Nanobody recognition of a helical face on an HD domain protein

The target was an HD domain-containing protein from a Hydrogenedentes bacterium. All structures and binding effects described here came from a predictive model, not from bench experiments.

Target sequence: MSDSSGRSDSSGPRPYSPRIVEAFAFSHGIHANHTRKGSGVPYITHVMSVAAIVGEHGGDEDTFIAALLHDAVEDGDGYATLEKVRAQFGARVADMVEACSDAFEKPKPKWRERKEQFIESMRSAAPEVKLIVAADKLHNLCATIGDYEAIGEEVWLRFTGRREGTLWYYATITQALANGWEHPLVDDLTASLETLHAACTRR

Starting nanobody: QVQLQESGGGLVQAGGSLRLSCAVSGITDNAYWLYWYRQAPGKQRELVAIIYTSSYIIYADSAKGRFTISRDNTKNTVYLQMDNLKPEDTAVYYCNALYKSKNYWGQGTQVTVSS

Predicted starting complex, target first:
């Protein structure tokens, strides 16, 4: 959607409206007491970083807002939170947030099954959803590289899939994102995976 | 341009072995990620193994201990050695290369494991 769909091409990119202030406030309300696993860093820094990457790659306002809110369903009250997003930010934003979530069901499928289902959904996801998910995975992967450099193999205890499952997930979702979507973030993801793996094998 | 061609499929008895090959043309710098996928009739495609370098290899749980992925950069070919085959391994096997943000797929090779 960073393309010029729905706007005059004789003008530059549209600036973001005050709706993004409302989205920051909503995201803060969800994540106020949340921190990133293991580091204690306020969780909002993650969603802000993801949104920034999306914006730098030409994401339109709805896509930027969806990036700020992409974890709101999983970290909030599920479908109830999704309906609040729809009411406040519209159906397009809510649909993108829903597409970025890997499970709503109770009980949740097991970790490997959830990730396999999510990977499969990314093969045919809309470009805007792929942009958000690629940005999310890039931010997480870069954080993991830094954490590995600091604490070594202990970092894997923070992930359900441990080392092997985590590397599997990132390599496979990167391939799925690249299905029908030729984007520089795919190169960034593969380069980051190579960096992480090289660090793991150097000792 | 970039093309992938699988070979080595066929009919084999349970407990037997096959070696699949994926010949890659149009990439000369060896900087591609190669994935083996398989798809049985009526099922979703599933990952079997991934290779980037000889030291960067990932297997799906169903493949561990039975399948070995390797690559020969002088022939620009990636292999999947499949040992102790089971009827559940029956599928069309596809290779996929991720290179410069683009996926390239072969046409697939049939593996049939009879009980």
């Amino acid at each position: 959607m960073s393309d010029s769909s729905g706007r005059s091409d004789s003008s530059g990119p549209r600036p973001y409206s005050p709706r993004i202030v409302e989205a920051f406030a909503f995201s803060h309300g969800i994540h106020a007491n949340h921190t990133r696993k293991g580091s204690g860093v306020p969780y909002i820094t993650h969603v802000m970083s993801v949104a920034a990457i999306v914006g730098e790659h030409g994401g339109d306002e709805d896509t930027f807002i969806a990036a700020l809110l992409h974890d709101a369903v999983e970290d909030g009250d599920g479908y109830a939170t999704l309906e609040k997003v729809r009411a406040q930010f519209g159906a397009r934003v809510a649909d993108m947030v829903e597409a970025c979530s890997d499970a709503f069901e109770k009980p949740k499928p097991k970790w490997r099954e959830r990730k396999e289902q999510f990977i499969e959904s990314m093969r045919s996801a809309a470009p805007e959803v792929k942009l958000i998910v690629a940005a999310d995975k890039l931010h997480n992967l870069c954080a993991t590289i830094g954490d590995y450099e600091a604490i070594g193999e202990e970092v894997w205890l923070r992930f359900t899939g441990r080392r092997e499952g985590t590397l599997w997930y990132y390599a496979t979702i990167t391939q799925a994102l690249a299905n029908g979507w030729e984007h520089p973030l795919v190169d960034d993801l593969t380069a980051s995976l190579e960096t992480l793996h090289a660090a793991c094998t150097r000792r | 341009q970039v093309q992938l061609q699988e070979s080595g499929g066929g009919l084999v008895q349970a407990g037997g072995s096959l070696r699949l090959s994926c010949a890659v043309s149009g990439i000369t710098d060896n900087a591609y990620w190669l994935y083996w996928y398989r798809q049985a009739p009526g099922k979703q495609r599933e990952l079997v193994a991934i290779i980037y370098t000889s030291s960067y290899i990932i297997y799906a749980d169903s493949a561990k201990g039975r399948f070995t992925i390797s690559r020969d950069n002088t022939k620009n070919t990636v292999y999947l050695q499949m040992d102790n085959l089971k009827p559940e391994d029956t599928a069309v096997y596809y290779c996929n290369a991720l290179y410069k943000s683009k996926n390239y797929w072969g046409q697939g090779t049939q593996v049939t494991v009879s009980s």

Residues are numbered sequentially along each chain, without an antibody numbering scheme. The nanobody lay across a mostly helical surface. In CDR1, W33 rested on target T190, L193 and E194, and Y35 on A171 and Q175. CDR2 reached target L167, W168, E194 and H197, while CDR3 ran from T174 and Q175 to E182, V186 and D187. Framework residues Y37 and K64 met target R123 and E164, respectively. This design was the first lead, and every substitution below was made in the nanobody.

1. The first candidate was Y52E+L98V. In CDR2, Y52 had hydrogen-bonded to target E194, and in CDR3, L98 had lain against T174 and V186. The candidate was predicted to bind far worse, and no reliable pose emerged. Glutamate may have repelled E194, or valine may have been too short to reach its partners.

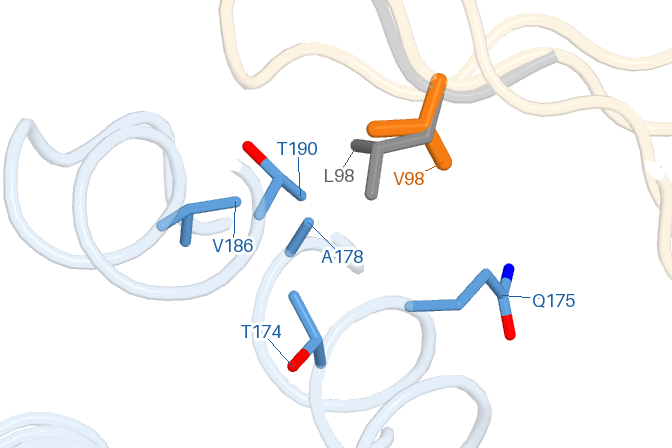
L98V overlaid on the earlier pose near target T174 and V186, with the old side chain gray, the new one orange and target residues blue. Here and below, any dashes link polar atoms that lie close in one sampled model; the discussion ignores those that don't recur across predictions.

2. Y35D+Y59R replaced Y35, which hydrogen-bonded to the backbone of target A171 and covered A171 and Q175, along with CDR2 residue Y59, which grazed E164. The predicted effect was strongly negative, and the complex could not be placed with confidence. A short, charged aspartate would probably cover this patch poorly, though the arginine could have contributed.

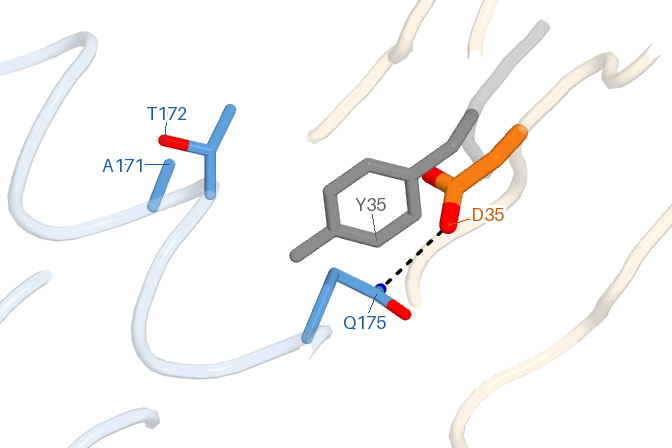
Y35D beside target A171, T172 and Q175.

3. Y35D+Y52R removed both the tyrosine on target A171 and the one on E194. This pair was far inferior by the score and yielded no dependable pose. Arginine could in principle pair with E194, but any such benefit did not rescue the candidate.

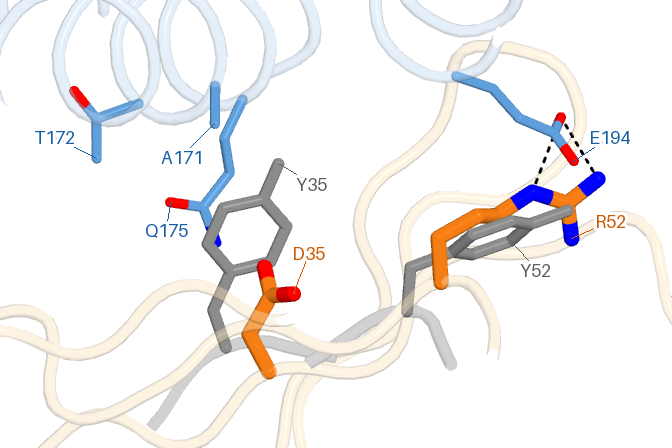
Y35D+Y52R with target A171, Q175 and E194.

4. I50L+K100S altered two marginal contacts, CDR2 I50 with target A171 and T172, and CDR3 K100 with D187. The pair was expected to hurt. L50 settled against A171 and S100 still brushed D187, but W33 lost its packing on E194 and I58 its packing on L167. The leucine may have nudged its neighbors, or the lysine's charge may have been useful near D187.

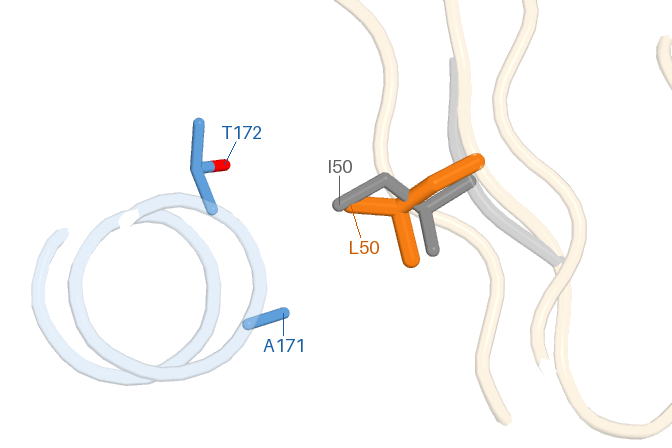
I50L next to target A171 and T172.

5. I50V+S101N shortened I50, at the edge of target A171 and T172, and replaced CDR3 S101, which touched V186 and hydrogen-bonded to H183 and D187. By the model, this candidate was less likely to bind. N101 touched E182, V186 and D187 but kept only one hydrogen bond, to D187. Framework Y37 left target R123, while D61 gained a salt bridge to R112, suggesting a small shift of the whole nanobody.

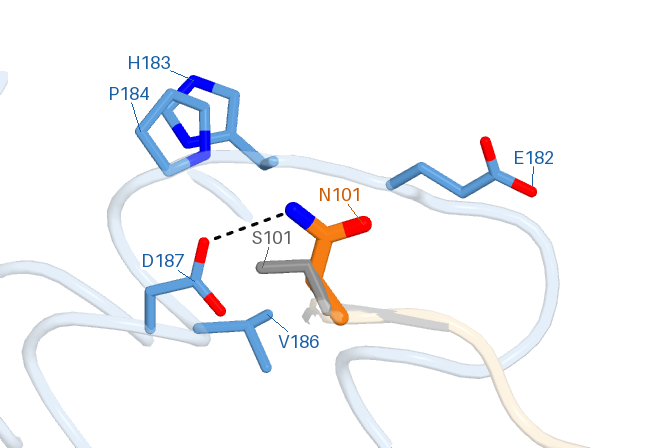
S101N among target E182, H183, V186 and D187.

6. L98N+S101M changed both CDR3 residues that rested on target V186. Binding was predicted to be much worse, with no trustworthy pose. A polar amide is a poor partner for valine, and methionine may have been too long for the serine's place.

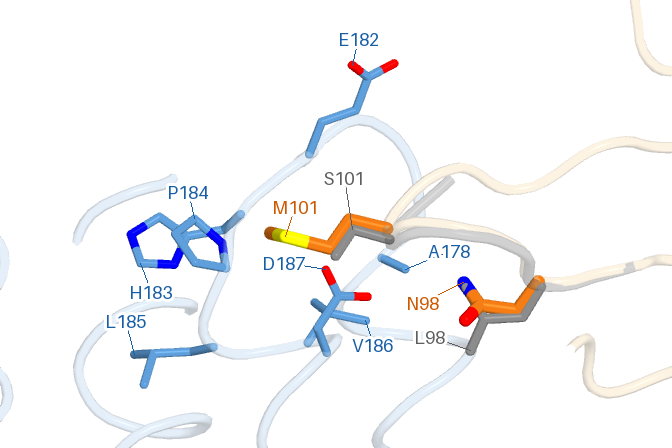
L98N+S101M overlaid on the earlier pose near target H183, V186 and D187.

7. S55L+L98P replaced CDR2 S55, whose backbone hydrogen-bonded to target H197, and the leucine on T174 and V186. The candidate was far inferior by the score, and its position was uncertain. Proline removes a backbone hydrogen-bond donor and may have distorted CDR3, although the effect of S55L was not separable.

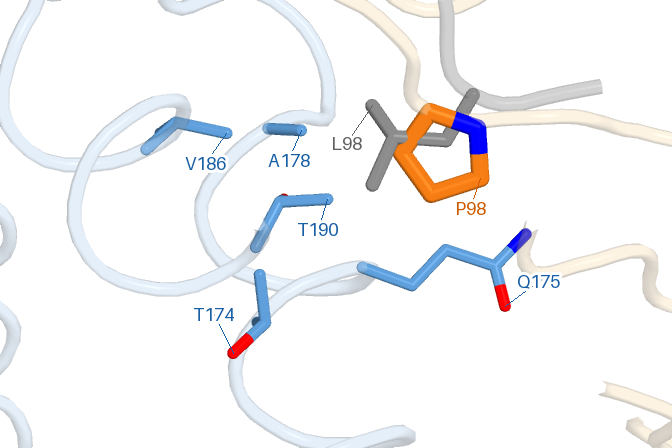
L98P near target T174, A178 and V186.

8. Y35E+Y52Q put flexible polar side chains in place of the rings on target A171, Q175 and E194. The substitutions were expected to hurt greatly, and the model found no convincing arrangement. Glutamate, like aspartate, probably could not supply the broad surface of Y35.

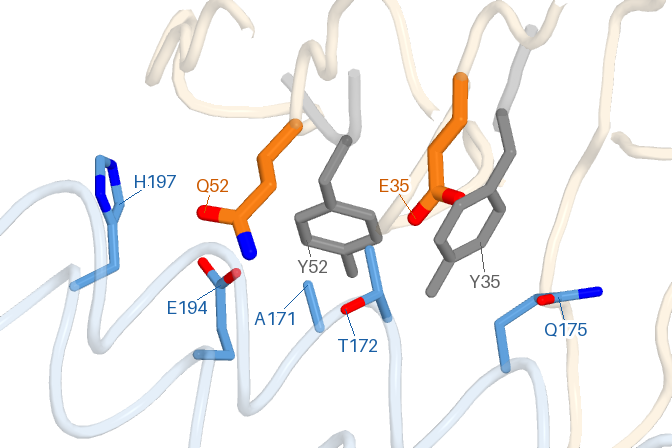
Y35E+Y52Q with target A171, Q175 and E194.

9. T53A+S101A trimmed CDR2 T53, which had no steady target contact, and the serine bonded to target H183 and D187. This candidate was predicted to bind better and became the current lead. A101 still touched V186 and held D187 through its backbone, so the serine hydroxyl appeared dispensable. Y56 gained a hydrogen bond to the backbone of target L167, while I58 lost contact with that residue. A methyl group may suit V186, but either substitution could have produced the gain.

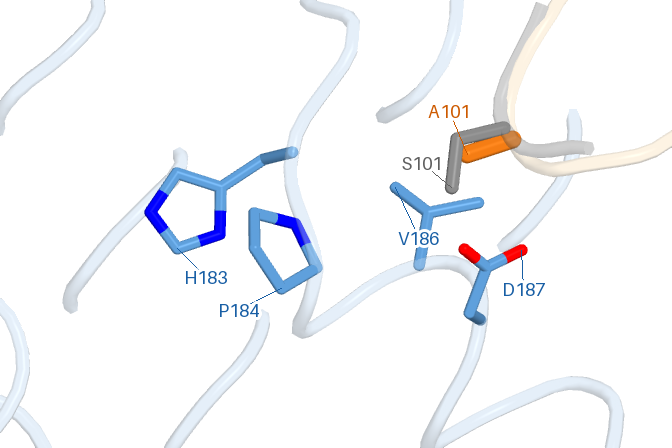
S101A beside target H183, V186 and D187.

10. A101K+N103P replaced the alanine on target V186 and CDR3 N103, which hydrogen-bonded to Q175 and lay against A178. Relative to the current lead, the predicted effect was strongly negative, and no credible pose remained. Proline could not reproduce the amide's hydrogen bonds, and lysine may have crowded position 101.

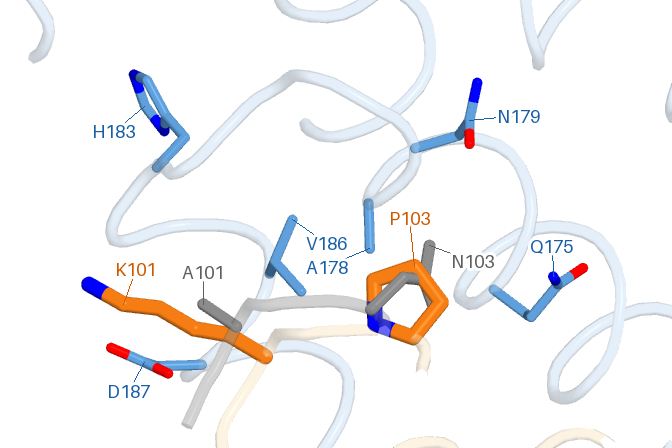
A101K+N103P with target Q175, A178, V186 and D187.

11. Y35W+L98I exchanged the tyrosine on target A171 and Q175, and the leucine then on T174 and T190, for related side chains. The model rated binding much less likely. W35 touched only Q175, and I98 moved to Q175 and A178. Hydrogen bonds from Y52 to E194 and from S55 to H197 also vanished. Shape, and not just hydrophobicity, seemed to matter at one or both positions.

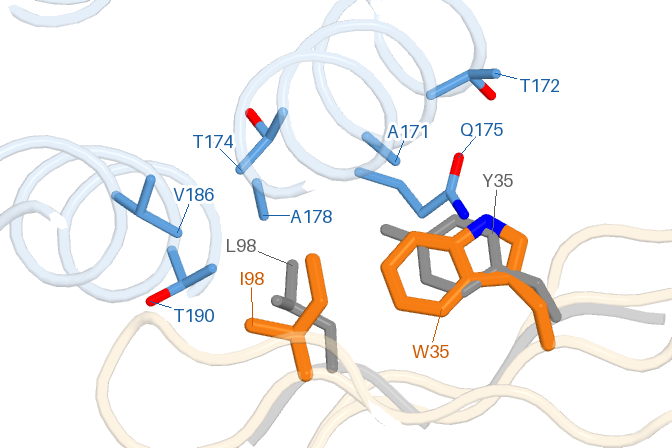
Y35W+L98I among target A171, T174, Q175, A178 and T190.

12. L34I+S55G changed CDR1 L34, which made no lasting target contact, and S55, hydrogen-bonded to target H197. The candidate was superior by the score and became the current lead. Neither new residue held a steady contact, but the backbones of A53 and S54 now bonded to E194. Y52 gave up its own bond to E194 and gained packing on L193, while the Y56 bond to L167 and the L98 contact with T174 were lost. Glycine may have let CDR2 resettle, though an internal effect of I34 was also possible.

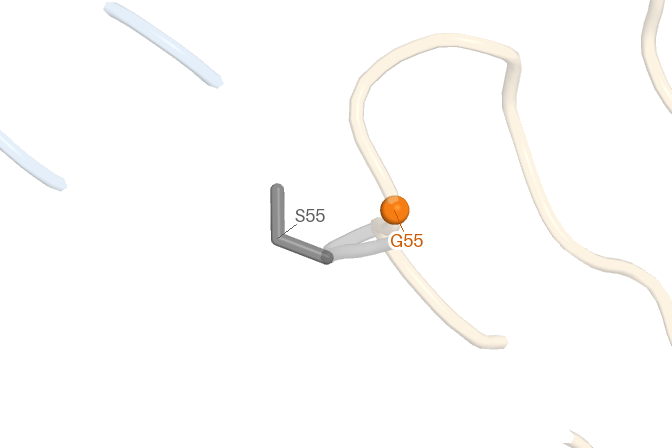
S55G with the old binder overlaid on the new pose and no target residue near enough to draw.

13. A31K+Y52S replaced CDR1 A31, which had no regular target partner, and the tyrosine lying on target L193 and E194. The pair was expected to help and was carried forward as the current lead. K31 made no steady contact, and S52 only skimmed E194 and H197. However, W33 extended onto H197 and Y56 hydrogen-bonded to R163, although S54 lost its backbone bond to E194. Removing the ring may have made room for W33, and it showed that position 52 did not require tyrosine in this setting.

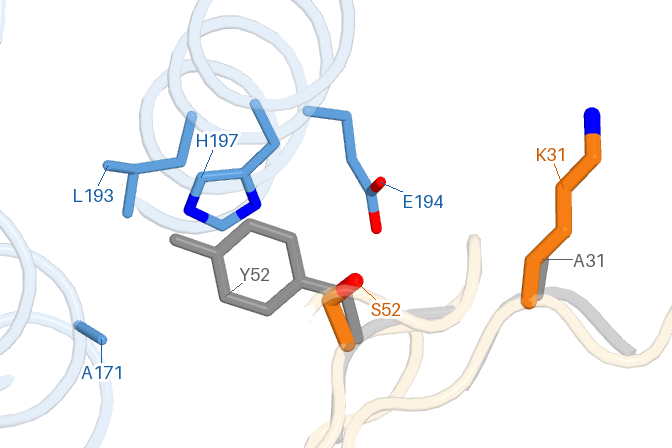
A31K+Y52S with target L193, E194 and H197.

14. Y35D+Y56Q removed the ring on target A171 and Q175 and the CDR2 ring that touched L167 and H197 and bonded to R163. The candidate was predicted to bind far worse than the current lead. D35 scarcely reached Q175, and Q56 retained only H197. W33 also lost H197, and Y37 its bond to R123. New contacts elsewhere, including a salt bridge from D61 to target R112, apparently could not replace the aromatic packing.

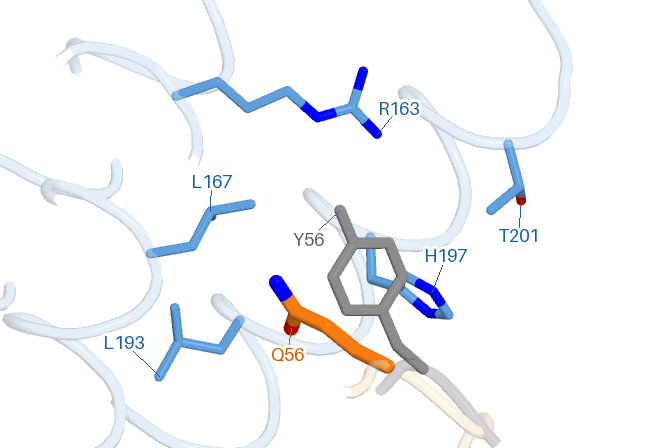
Y56Q near target R163, L167 and H197.

15. S52L+L98S enlarged the serine that skimmed target E194 and H197 and shrank the leucine on V186. The predicted effect was severely negative. L52 lay against E194, but W33 lost H197, consistent with renewed crowding. S98 had no steady contact, and N103 lost a hydrogen bond to Q175 and its packing on A178, suggesting that L98 had helped seat CDR3.

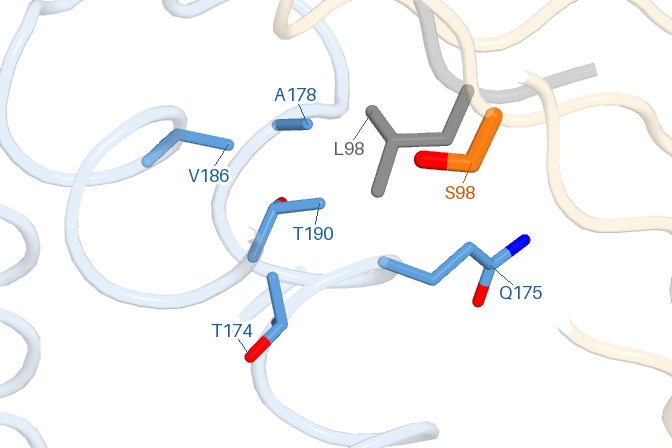
L98S near target T174, A178 and V186.

16. W33R+Y35F replaced the tryptophan spanning target A171, T190, L193, E194 and H197, and removed the hydroxyl that bonded Y35 to A171. By the model, the candidate was far less likely to bind. R33 formed a salt bridge with E194 but otherwise touched only L193. F35 covered A171, T172 and Q175 without the hydrogen bond, and CDR3 L98 lost V186. One ion pair probably could not repay these losses.

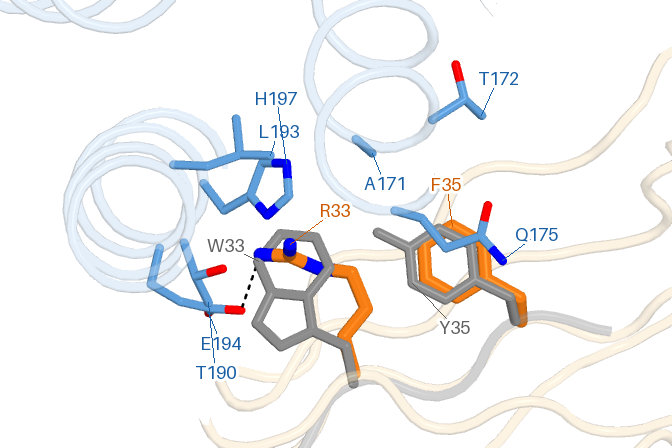
W33R+Y35F among target A171, Q175, L193, E194 and H197.

The best design was candidate 13, which carried A31K+L34I+Y52S+T53A+S55G+S101A. It was far superior to the start by the score, and its modelled interface was confident, although actual binding remained unknown.

Final nanobody: QVQLQESGGGLVQAGGSLRLSCAVSGITDNKYWIYWYRQAPGKQRELVAIISASGYIIYADSAKGRFTISRDNTKNTVYLQMDNLKPEDTAVYYCNALYKAKNYWGQGTQVTVSS

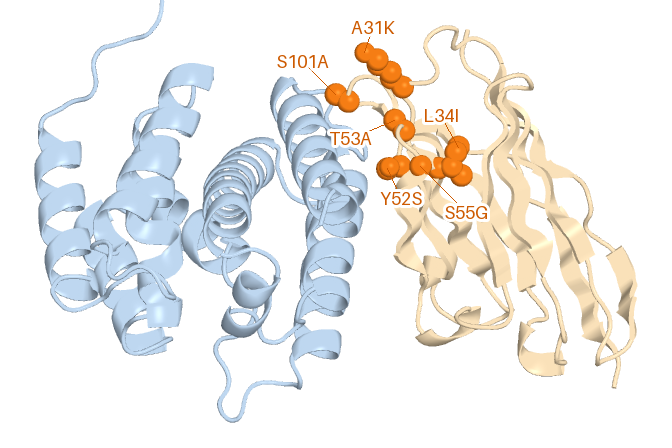
The final complex, with the target pale blue, the nanobody pale orange and side chains that differ from the start as orange spheres.

The predictions favored a core of large, well-fitted side chains: W33 across target T190, L193, E194 and H197, Y35 on A171 and Q175, and L98 on V186. Every candidate that changed Y35 or L98 fared far worse, even with similar residues, although each also carried a second substitution. Around this core, Y56 and I58 covered target L167, Y37 and N103 hydrogen-bonded to Q175, and K64 and K102 paired with E164 and E182, respectively. Small residues were favored at 52, 53, 55 and 101, with backbone groups at 53 and 101 bonding to target E194 and D187. The predictions argued against acidic residues at 35, bulk at 101, proline at 98 or 103, and trading broad aromatic packing for a single salt bridge.